# A nanobody against glutathione peroxidase from Bacteriovorax stolpii

The surface that the binder covers on this target, the glutathione peroxidase of Bacteriovorax stolpii, consists of one face of a helix and the loops beside it. The binder is a nanobody (VHH). All structures and binding outcomes described here come from computational prediction, and none is measured.

Target sequence: MKGDIYQFELNNQDHEKFSLEEYRGKTFMIVNVTSDCTMTYQDKKLEKLYQKYKDQGLHILAIPSSNFNTVSGQNLKHYSFPVAEEVSVRGKNQHPLYDYLTHEAPEAVEQFYSIAKKAFIAQKMDEGMVTDVLWNYEKFLIGKDGEIIQRFSSEIEPDDSRIARAIEGQILF

Starting nanobody: EVQLVESGGGLVQAGGSLRLSCVASGIISSNQFLAWYRQPPGNERDWVATIWRGNTVYADSVKGRFTVSRDNAKNTLYLQMNSLEPEDTATYYCWDKNRSIWGQGTLVTVSS

Structure prediction before any mutation:
Amino acid sequence: MKGDIYQFELNNQDHEKFSLEEYRGKTFMIVNVTSDCTMTYQDKKLEKLYQKYKDQGLHILAIPSSNFNTVSGQNLKHYSFPVAEEVSVRGKNQHPLYDYLTHEAPEAVEQFYSIAKKAFIAQKMDEGMVTDVLWNYEKFLIGKDGEIIQRFSSEIEPDDSRIARAIEGQILF
Amino acid sequence: EVQLVESGGGLVQAGGSLRLSCVASGIISSNQFLAWYRQPPGNERDWVATIWRGNTVYADSVKGRFTVSRDNAKNTLYLQMNSLEPEDTATYYCWDKNRSIWGQGTLVTVSS
Repeated sequence: MKGDIYQFELNNQDHEKFSLEEYRGKTFMIVNVTSDCTMTYQDKKLEKLYQKYKDQGLHILAIPSSNFNTVSGQNLKHYSFPVAEEVSVRGKNQHPLYDYLTHEAPEAVEQFYSIAKKAFIAQKMDEGMVTDVLWNYEKFLIGKDGEIIQRFSSEIEPDDSRIARAIEGQILF
Repeated sequence: EVQLVESGGGLVQAGGSLRLSCVASGIISSNQFLAWYRQPPGNERDWVATIWRGNTVYADSVKGRFTVSRDNAKNTLYLQMNSLEPEDTATYYCWDKNRSIWGQGTLVTVSS
């Protein structure tokens, strides 16, 4: 619900705790990124999105996960926006933030949507729900009041006009 | 840099069959999330079928008529299309989700 998101805590890359309270009153986007060094295809686009809107009030928080990795290993992603310490975004050890996000926004803006495809992915992953995060690079846009404005599936890339329109609806020009 | 190249499209009469191929210039394994999509003339690209970790799933409109498969030794994804209908007319694309790359497409035209 409104304001509940600010109570969630994460660790930064120095293993120091921080609260989403830092984002109160701000428009921000939460994106699960991969620690898999072979999957980098949205990273440049995320950076470009941030550079386009940062001076208009957009914040981005990257949250690494290994849930969808095909190779083992840690690869610290470097962006000009903050990166949290790795968490699990689905399954048995799902971080409470992702439990909240996916229950409050169980449906995403999608491209190439199919219920059968989502069920297929959920079945082949783990104990998680079909409404949980299904792949790397899902985006949750959070408004200035802490409300989840829109969830975007991984297939909606950062340069998609639907993301730009949602961001612009939340920030002043 | 890995590329995907589709082939096997063409003109076929309704009720006919075609087999599409998608050859990758890199390794395809069971961990690659591979899919076929299609774009009918003047329309958006629609999902057709997915193969991942030895399992397949199909859009309702093609279920029972199309079969997706792969040959990892040949780095090739296949789409066997049977009982083709004029509504199957589209440019068919293969997609590798892990790499986020598309092929350039192969046109299938189904005449009545």

Residues are numbered sequentially along each chain, not by an antibody scheme. The target's helical face presents A116, K117, F120, I121, K124 and M125, and its loops contribute M39, Y41, F112, W135, E155 and E157, among others. Each mutant is built from, and compared with, the best design so far, called the baseline.

## The helical face and the binder loops around it

The first mutant changes N to D at position 55, in the binder's CDR2. The starting design has no reliable docked model, so N55 has no assignable contacts. The predicted binding call is a large gain, and the mutant becomes the baseline. D55 lies against the target's F120 and K124. Aspartate is about the size of asparagine but negatively charged, so attraction to the lysine probably helps to locate the loop.

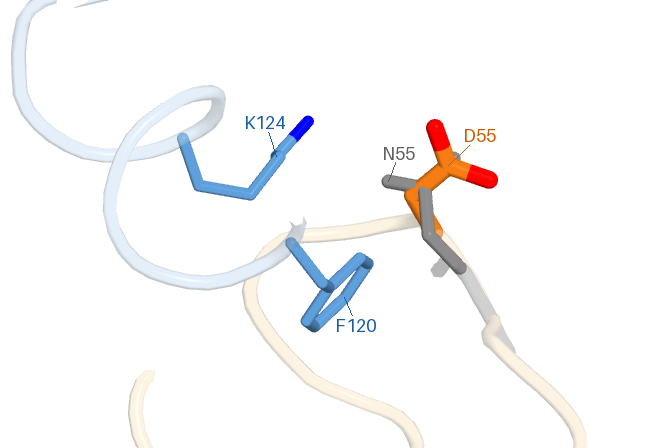
N to D at position 55 beside target F120 and K124, with the old side chain in gray, the new one in orange and target residues in blue. Each close-up shows one of several predicted models, with close polar atoms joined by dashes; the description keeps to bonds found in a majority of the models.

The next mutant combines F to A at position 33, in CDR1, with S to T at position 100, in CDR3. F33 rests on the target's I121 and W135, and S100 on its Y41. The pair is of interest because it severely impairs predicted binding, and the baseline stays. The mutant cannot be placed reliably on the target. Alanine removes a ring from a hydrophobic patch, a plausible cost, but the threonine may also contribute.

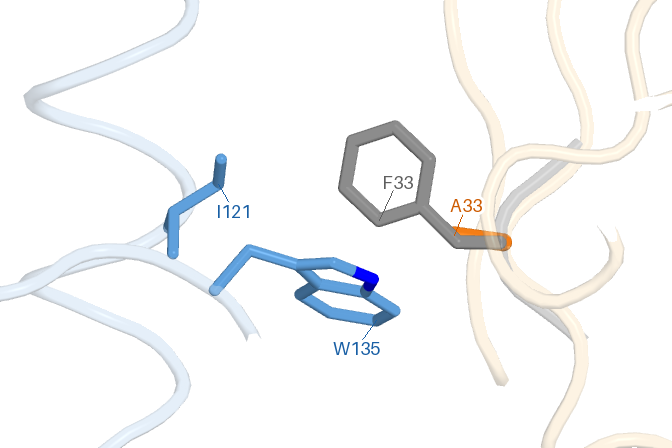
F to A at position 33 near target I121 and W135, with the mutant laid onto the earlier design's pose.

V to M at position 57 alters a CDR2 residue that contacts the target's A116 and F120. With this replacement, binding is expected to weaken sharply, and V57 is retained. No dependable complex emerges. A short, branched valine may fit against the helix in a way that the longer, more flexible methionine cannot.

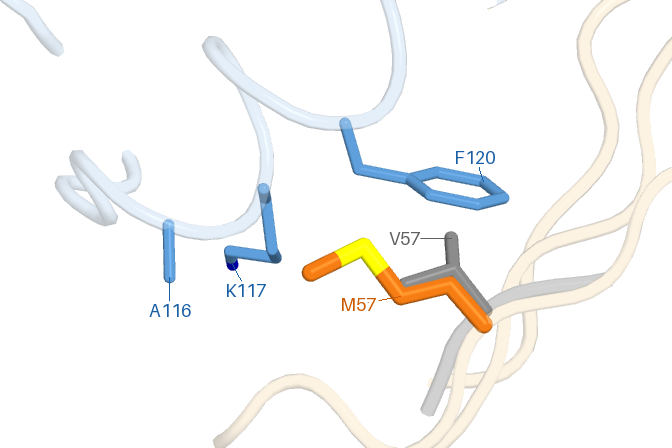
V to M at position 57, with target A116, K117 and F120.

Two CDR3 replacements follow, R to I at position 99 and S to T at position 100. R99 only grazes the target's Y41, while S100 sits against it. Modelled binding worsens greatly, and neither is kept. The binder's placement becomes uncertain. Threonine at 100 is common to this mutant and the earlier double mutant, which casts suspicion on its extra methyl group without isolating it.

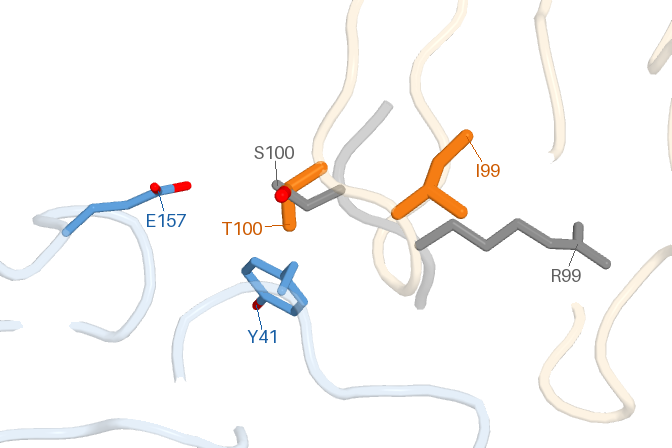
R to I at position 99 and S to T at position 100 near target Y41 and E157, with the mutant laid onto the earlier design's pose.

F to Y at position 33 is paired with V to F at position 57. The old residues touch the target's I121 and W135, and its A116 and F120, respectively. Predicted affinity falls steeply, leaving the baseline unchanged. The prediction settles on no clear arrangement. A hydroxyl on a nonpolar patch and a bulky ring against the helix are both possible causes.

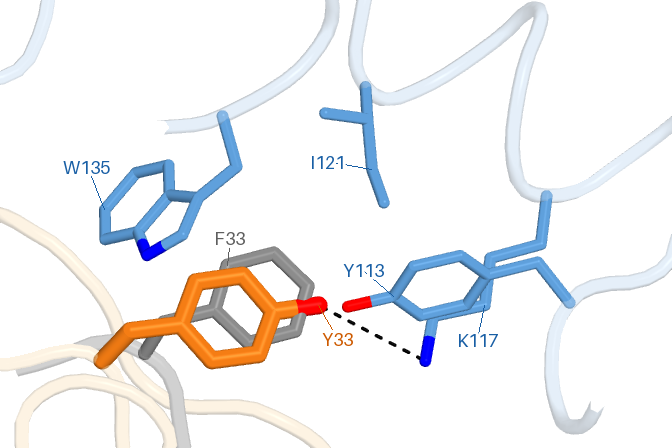
F to Y at position 33, with target Y113, K117, I121 and W135.

## The Y41 rim and the CDR2 contacts

T to E at position 56 is combined with R to I at position 99. Both old residues are peripheral, with binder T56 brushing target F120 and binder R99 brushing target Y41. The computed call is a gain, and both replacements enter the baseline. E56 still only skims F120, while I99 lightly touches the target's T38 and Y41. These contacts explain little. Both replacements make the binder more negative, which may suit a lysine-bearing helix. Isoleucine at 99 is evidently tolerated in this setting.

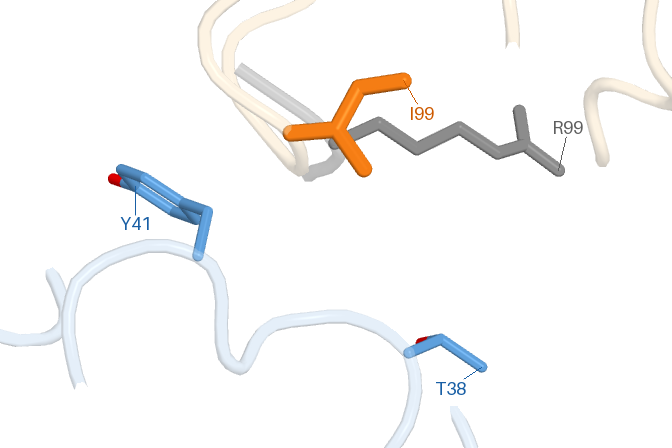
R to I at position 99, with target T38 and Y41.

The next mutant reverts E to T at position 56 and changes S to W at position 100. E56 has marginal contact with the target's F120, and in this baseline S100 touches target Y41 and hydrogen-bonds to E157. The combination greatly impairs predicted binding and is dropped. W100 keeps the hydrogen bond and spreads over the target's Y41, S154, E155 and E157. However, T56 has no consistent contact, binder T50 leaves target F120, and binder D55 loses its packing against target K124. The loosened hold on the helix may outweigh the added contact at the rim.

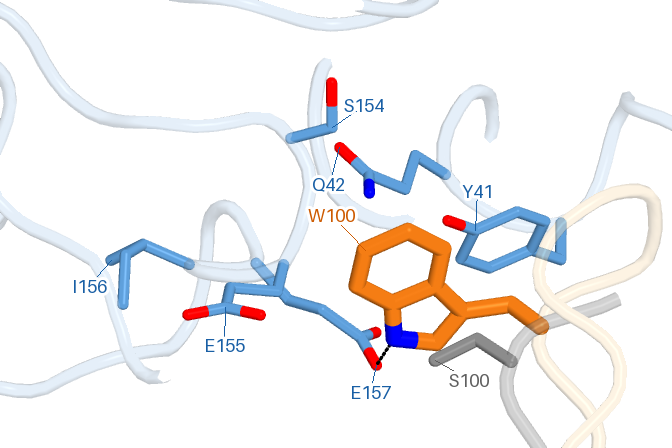
S to W at position 100, with target Y41, Q42, S154, E155, I156 and E157.

W to M at position 52 replaces a CDR2 ring that spans the target's F120, I121, K124, M125 and W135. Binding should weaken markedly according to the prediction, so the baseline stands. The mutant has no trustworthy docked position. With its present neighbours, methionine apparently cannot make up for the broad surface of tryptophan.

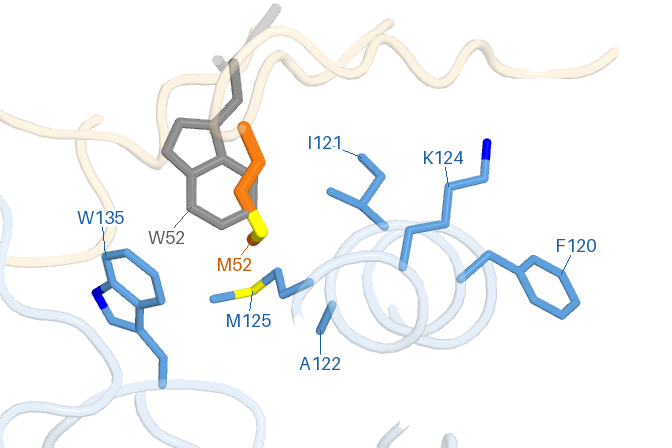
W to M at position 52, with target F120, I121, A122, K124, M125 and W135.

K to Q at position 97, in CDR3, comes with S to W at position 100. K97 lies on the target's W135 and forms a salt bridge with its E155, while S100 contacts target Y41 and E157. Modelled binding improves, and this mutant becomes the baseline. Q97 stays on W135 without the salt bridge. W100 again covers Y41, S154, E155 and E157, with a hydrogen bond to the last. Since the same tryptophan contacts appear in an earlier losing mutant, their value seems to depend on context, perhaps on keeping E56 or on having glutamine at 97.

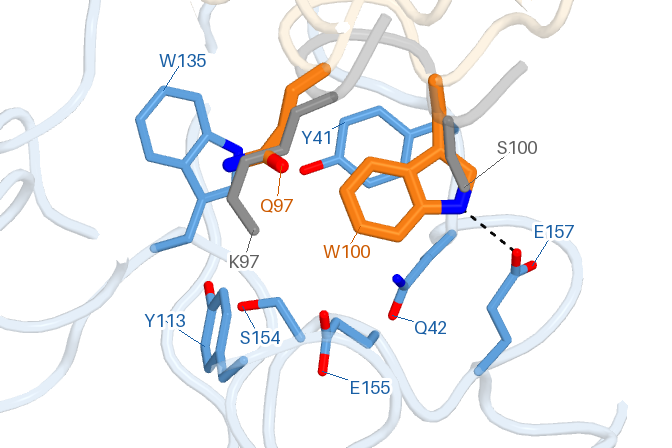
K to Q at position 97 and S to W at position 100, with target Y41, Q42, Y113, W135, S154, E155 and E157.

## The periphery and the W135 patch

N to V at position 31, in CDR1, is paired with E to R at position 56. N31 contacts the target's T70, and E56 is at the fringe of its F120. Affinity is predicted to decrease substantially, and the pair is discarded. V31 makes no lasting contact, and R56 remains marginal. Binder W47 gains contact with target S114, and binder Q97 a backbone hydrogen bond to target W135, but W100 loses its packing on target E157. Reversing a charge near the helix lysines may be unfavorable, although the loss of the T70 contact could also matter.

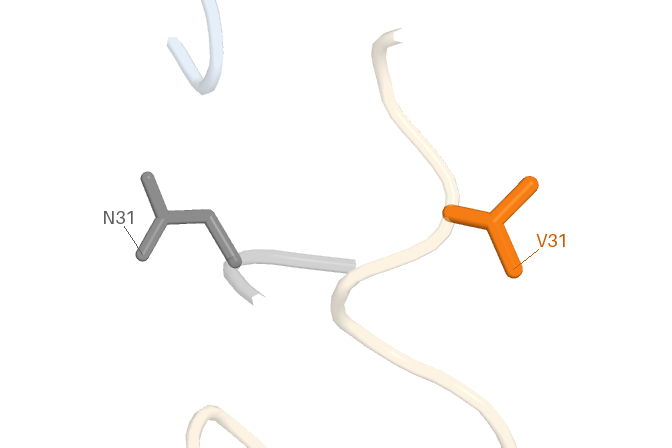
N to V at position 31, with the old binder laid onto the new pose and no target residue close enough to be drawn.

W to Y at position 52 accompanies W to S at position 100. Binder W52 spans the helix and the target's W135, and binder W100 covers the rim from Y41 to E157. The predicted call is a large loss, so both tryptophans stay. Y52 reaches only target F120 and K124, and S100 only Y41. Binder F33 picks up F120 and K124, and binder W47 picks up S114, but binder N31 and R53 lose their contacts with T70 and K124, respectively. Shrinking both side chains probably gives up too much buried surface.

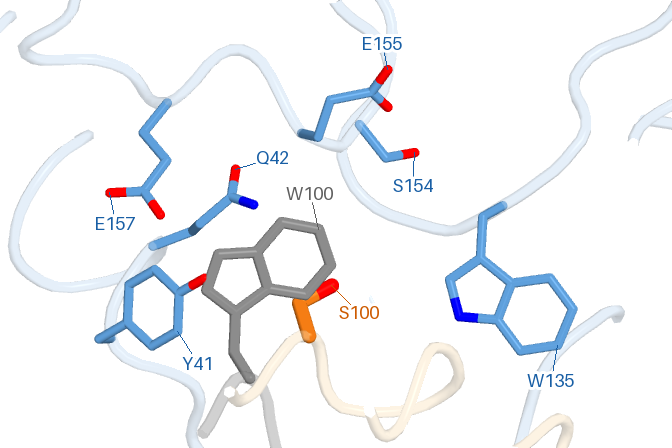
W to S at position 100, with target Y41, Q42, W135, S154, E155 and E157.

In CDR3, Q to F at position 97 is combined with I to N at position 99. Q97 rests on the target's W135, and I99 lightly meets its T38 and Y41. This pair strongly impairs computed binding and is not carried forward. No convincing complex is obtained. A rigid ring may crowd W135, or asparagine may suit the rim less well than isoleucine does, and the effects cannot be separated.

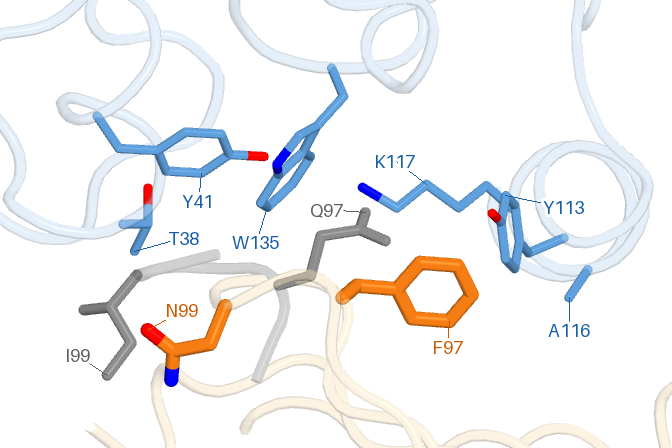
Q to F at position 97 and I to N at position 99, with target T38, Y41, Y113, A116, K117 and W135.

## The helix around F120 and K124

D to N at position 55 restores the starting residue. In the baseline, D55 lies against the target's F120 and K124 and forms a salt bridge with the lysine. On reversion, binding is expected to weaken greatly, and D55 is kept. N55 touches the same residues but offers only a hydrogen bond to K124. Binder R53 also loses packing against K124, as does binder W100 against target E157. Single replacements in both directions now point to the negative charge as the useful feature.

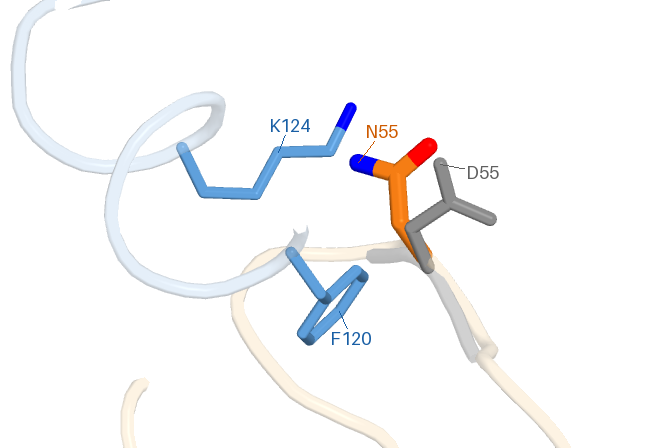
D to N at position 55, with target F120 and K124.

V to F at position 57 is now made alone, where valine contacts the target's A116 and F120. Modelled binding worsens considerably, and the baseline is unchanged. F57 touches the same residues, and binder Q97 gains a hydrogen bond to target K117. Binder R53, however, loses both its packing on target K124 and its hydrogen bond to that residue's backbone. The ring probably displaces CDR2, and the methionine result likewise suggests limited room.

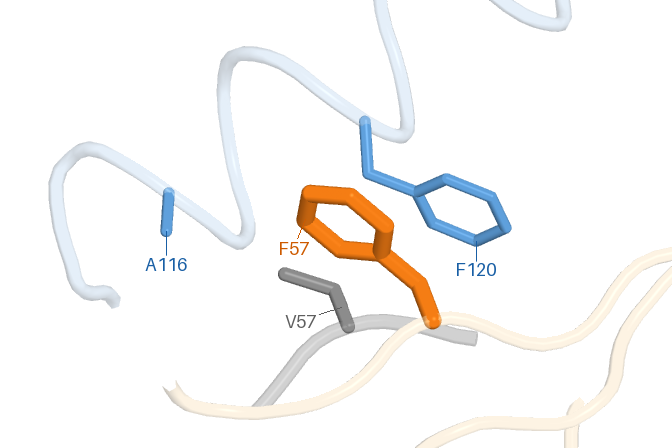
V to F at position 57, with target A116 and F120.

F to Y at position 33 is next combined with E to L at position 56. F33 sits on the target's I121 and W135, and E56 just reaches its F120. Predicted affinity drops sharply, and neither replacement is adopted. The complex is no longer reliably defined. Burying a hydroxyl and removing a negative charge could each be responsible.

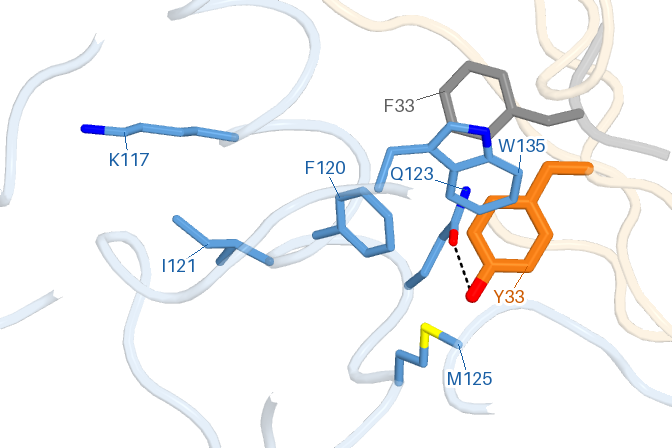
F to Y at position 33, with target K117, F120, I121, Q123, M125 and W135.

W to M at position 52 is paired with R to D at position 53. W52 covers the target's F120, I121, K124, M125 and W135, while R53 lies against target K124 and hydrogen-bonds to its backbone. The predicted call is a gain, and the mutant becomes the baseline. M52 contacts only F120 and K124, and D53 grazes K124. Binder F33 extends onto F120, K124 and M125, while binder N31 leaves target T70 and binder W100 loses packing on target E157.

The phenylalanine appears to take over surface that the tryptophan vacates, and aspartate may complement K124 better than arginine does. Methionine alone is a large predicted loss on an earlier baseline, so its acceptance here may depend on D53, on the intervening changes at 97 and 100, or on both.

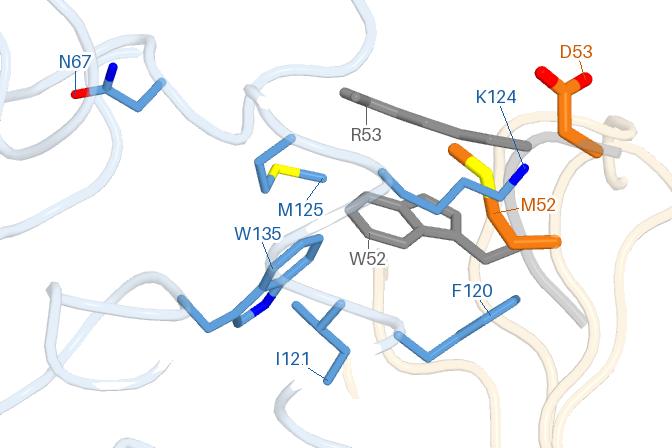
W to M at position 52 and R to D at position 53, with target N67, F120, I121, K124, M125 and W135.

## The assembled interface

This last mutant is the best design overall. It carries M52, D53, D55, E56, Q97, I99 and W100, has a confidently modelled interface, and is predicted to bind far better than the start.

Final nanobody: EVQLVESGGGLVQAGGSLRLSCVASGIISSNQFLAWYRQPPGNERDWVATIMDGDEVYADSVKGRFTVSRDNAKNTLYLQMNSLEPEDTATYYCWDQNIWIWGQGTLVTVSS

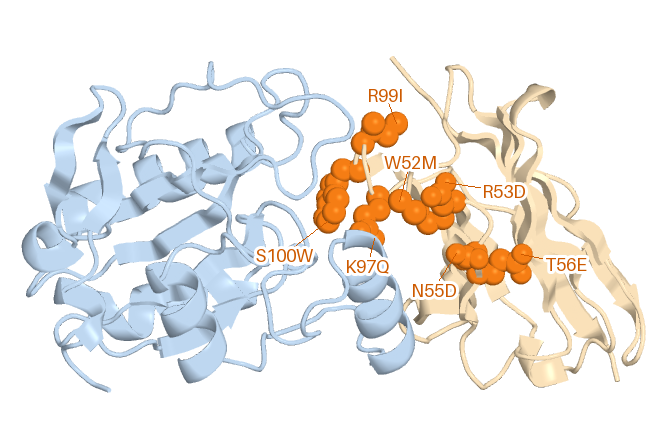
The whole final complex, with the target in pale blue, the binder in pale orange and the side chains that differ from the start as orange spheres.

## What the predictions favor

On the helix, the predictions favor nonpolar cover for the target's F120, I121 and M125, with negative charge beside its K124. The best-supported choices are binder D55, which forms the salt bridge, and a compact valine at 57 against A116 and F120. Acidic residues at 53 and 56 accompany predicted gains, although neither is tested alone. Binder F33 bridges the helix and target W135, and every mutant that replaces it fares much worse, always alongside a second replacement. Position 52 takes a hydrophobic side chain, either tryptophan or, in the final context, methionine.

At the neighbouring loops, the favored CDR3 places Q97 and N98 on the target's W135 and I99 on its M39. Binder W100 covers target Y41, W135, S154 and E155 and hydrogen-bonds to E157. The binder's framework completes the interface, with Y37, R45 and W102 on target F112, Y37 hydrogen-bonded to K117, and W47 on S114 and K117. These framework positions are not varied.

The predictions argue most directly against neutral asparagine at 55, larger residues at 57, and methionine at 52 without supporting changes. Paired replacements also caution against alanine or tyrosine at 33, loss of the acid at 56, phenylalanine at 97 and threonine at 100. Added contact at one position does not by itself improve predicted binding, particularly when CDR2 loses its hold around the target's K124.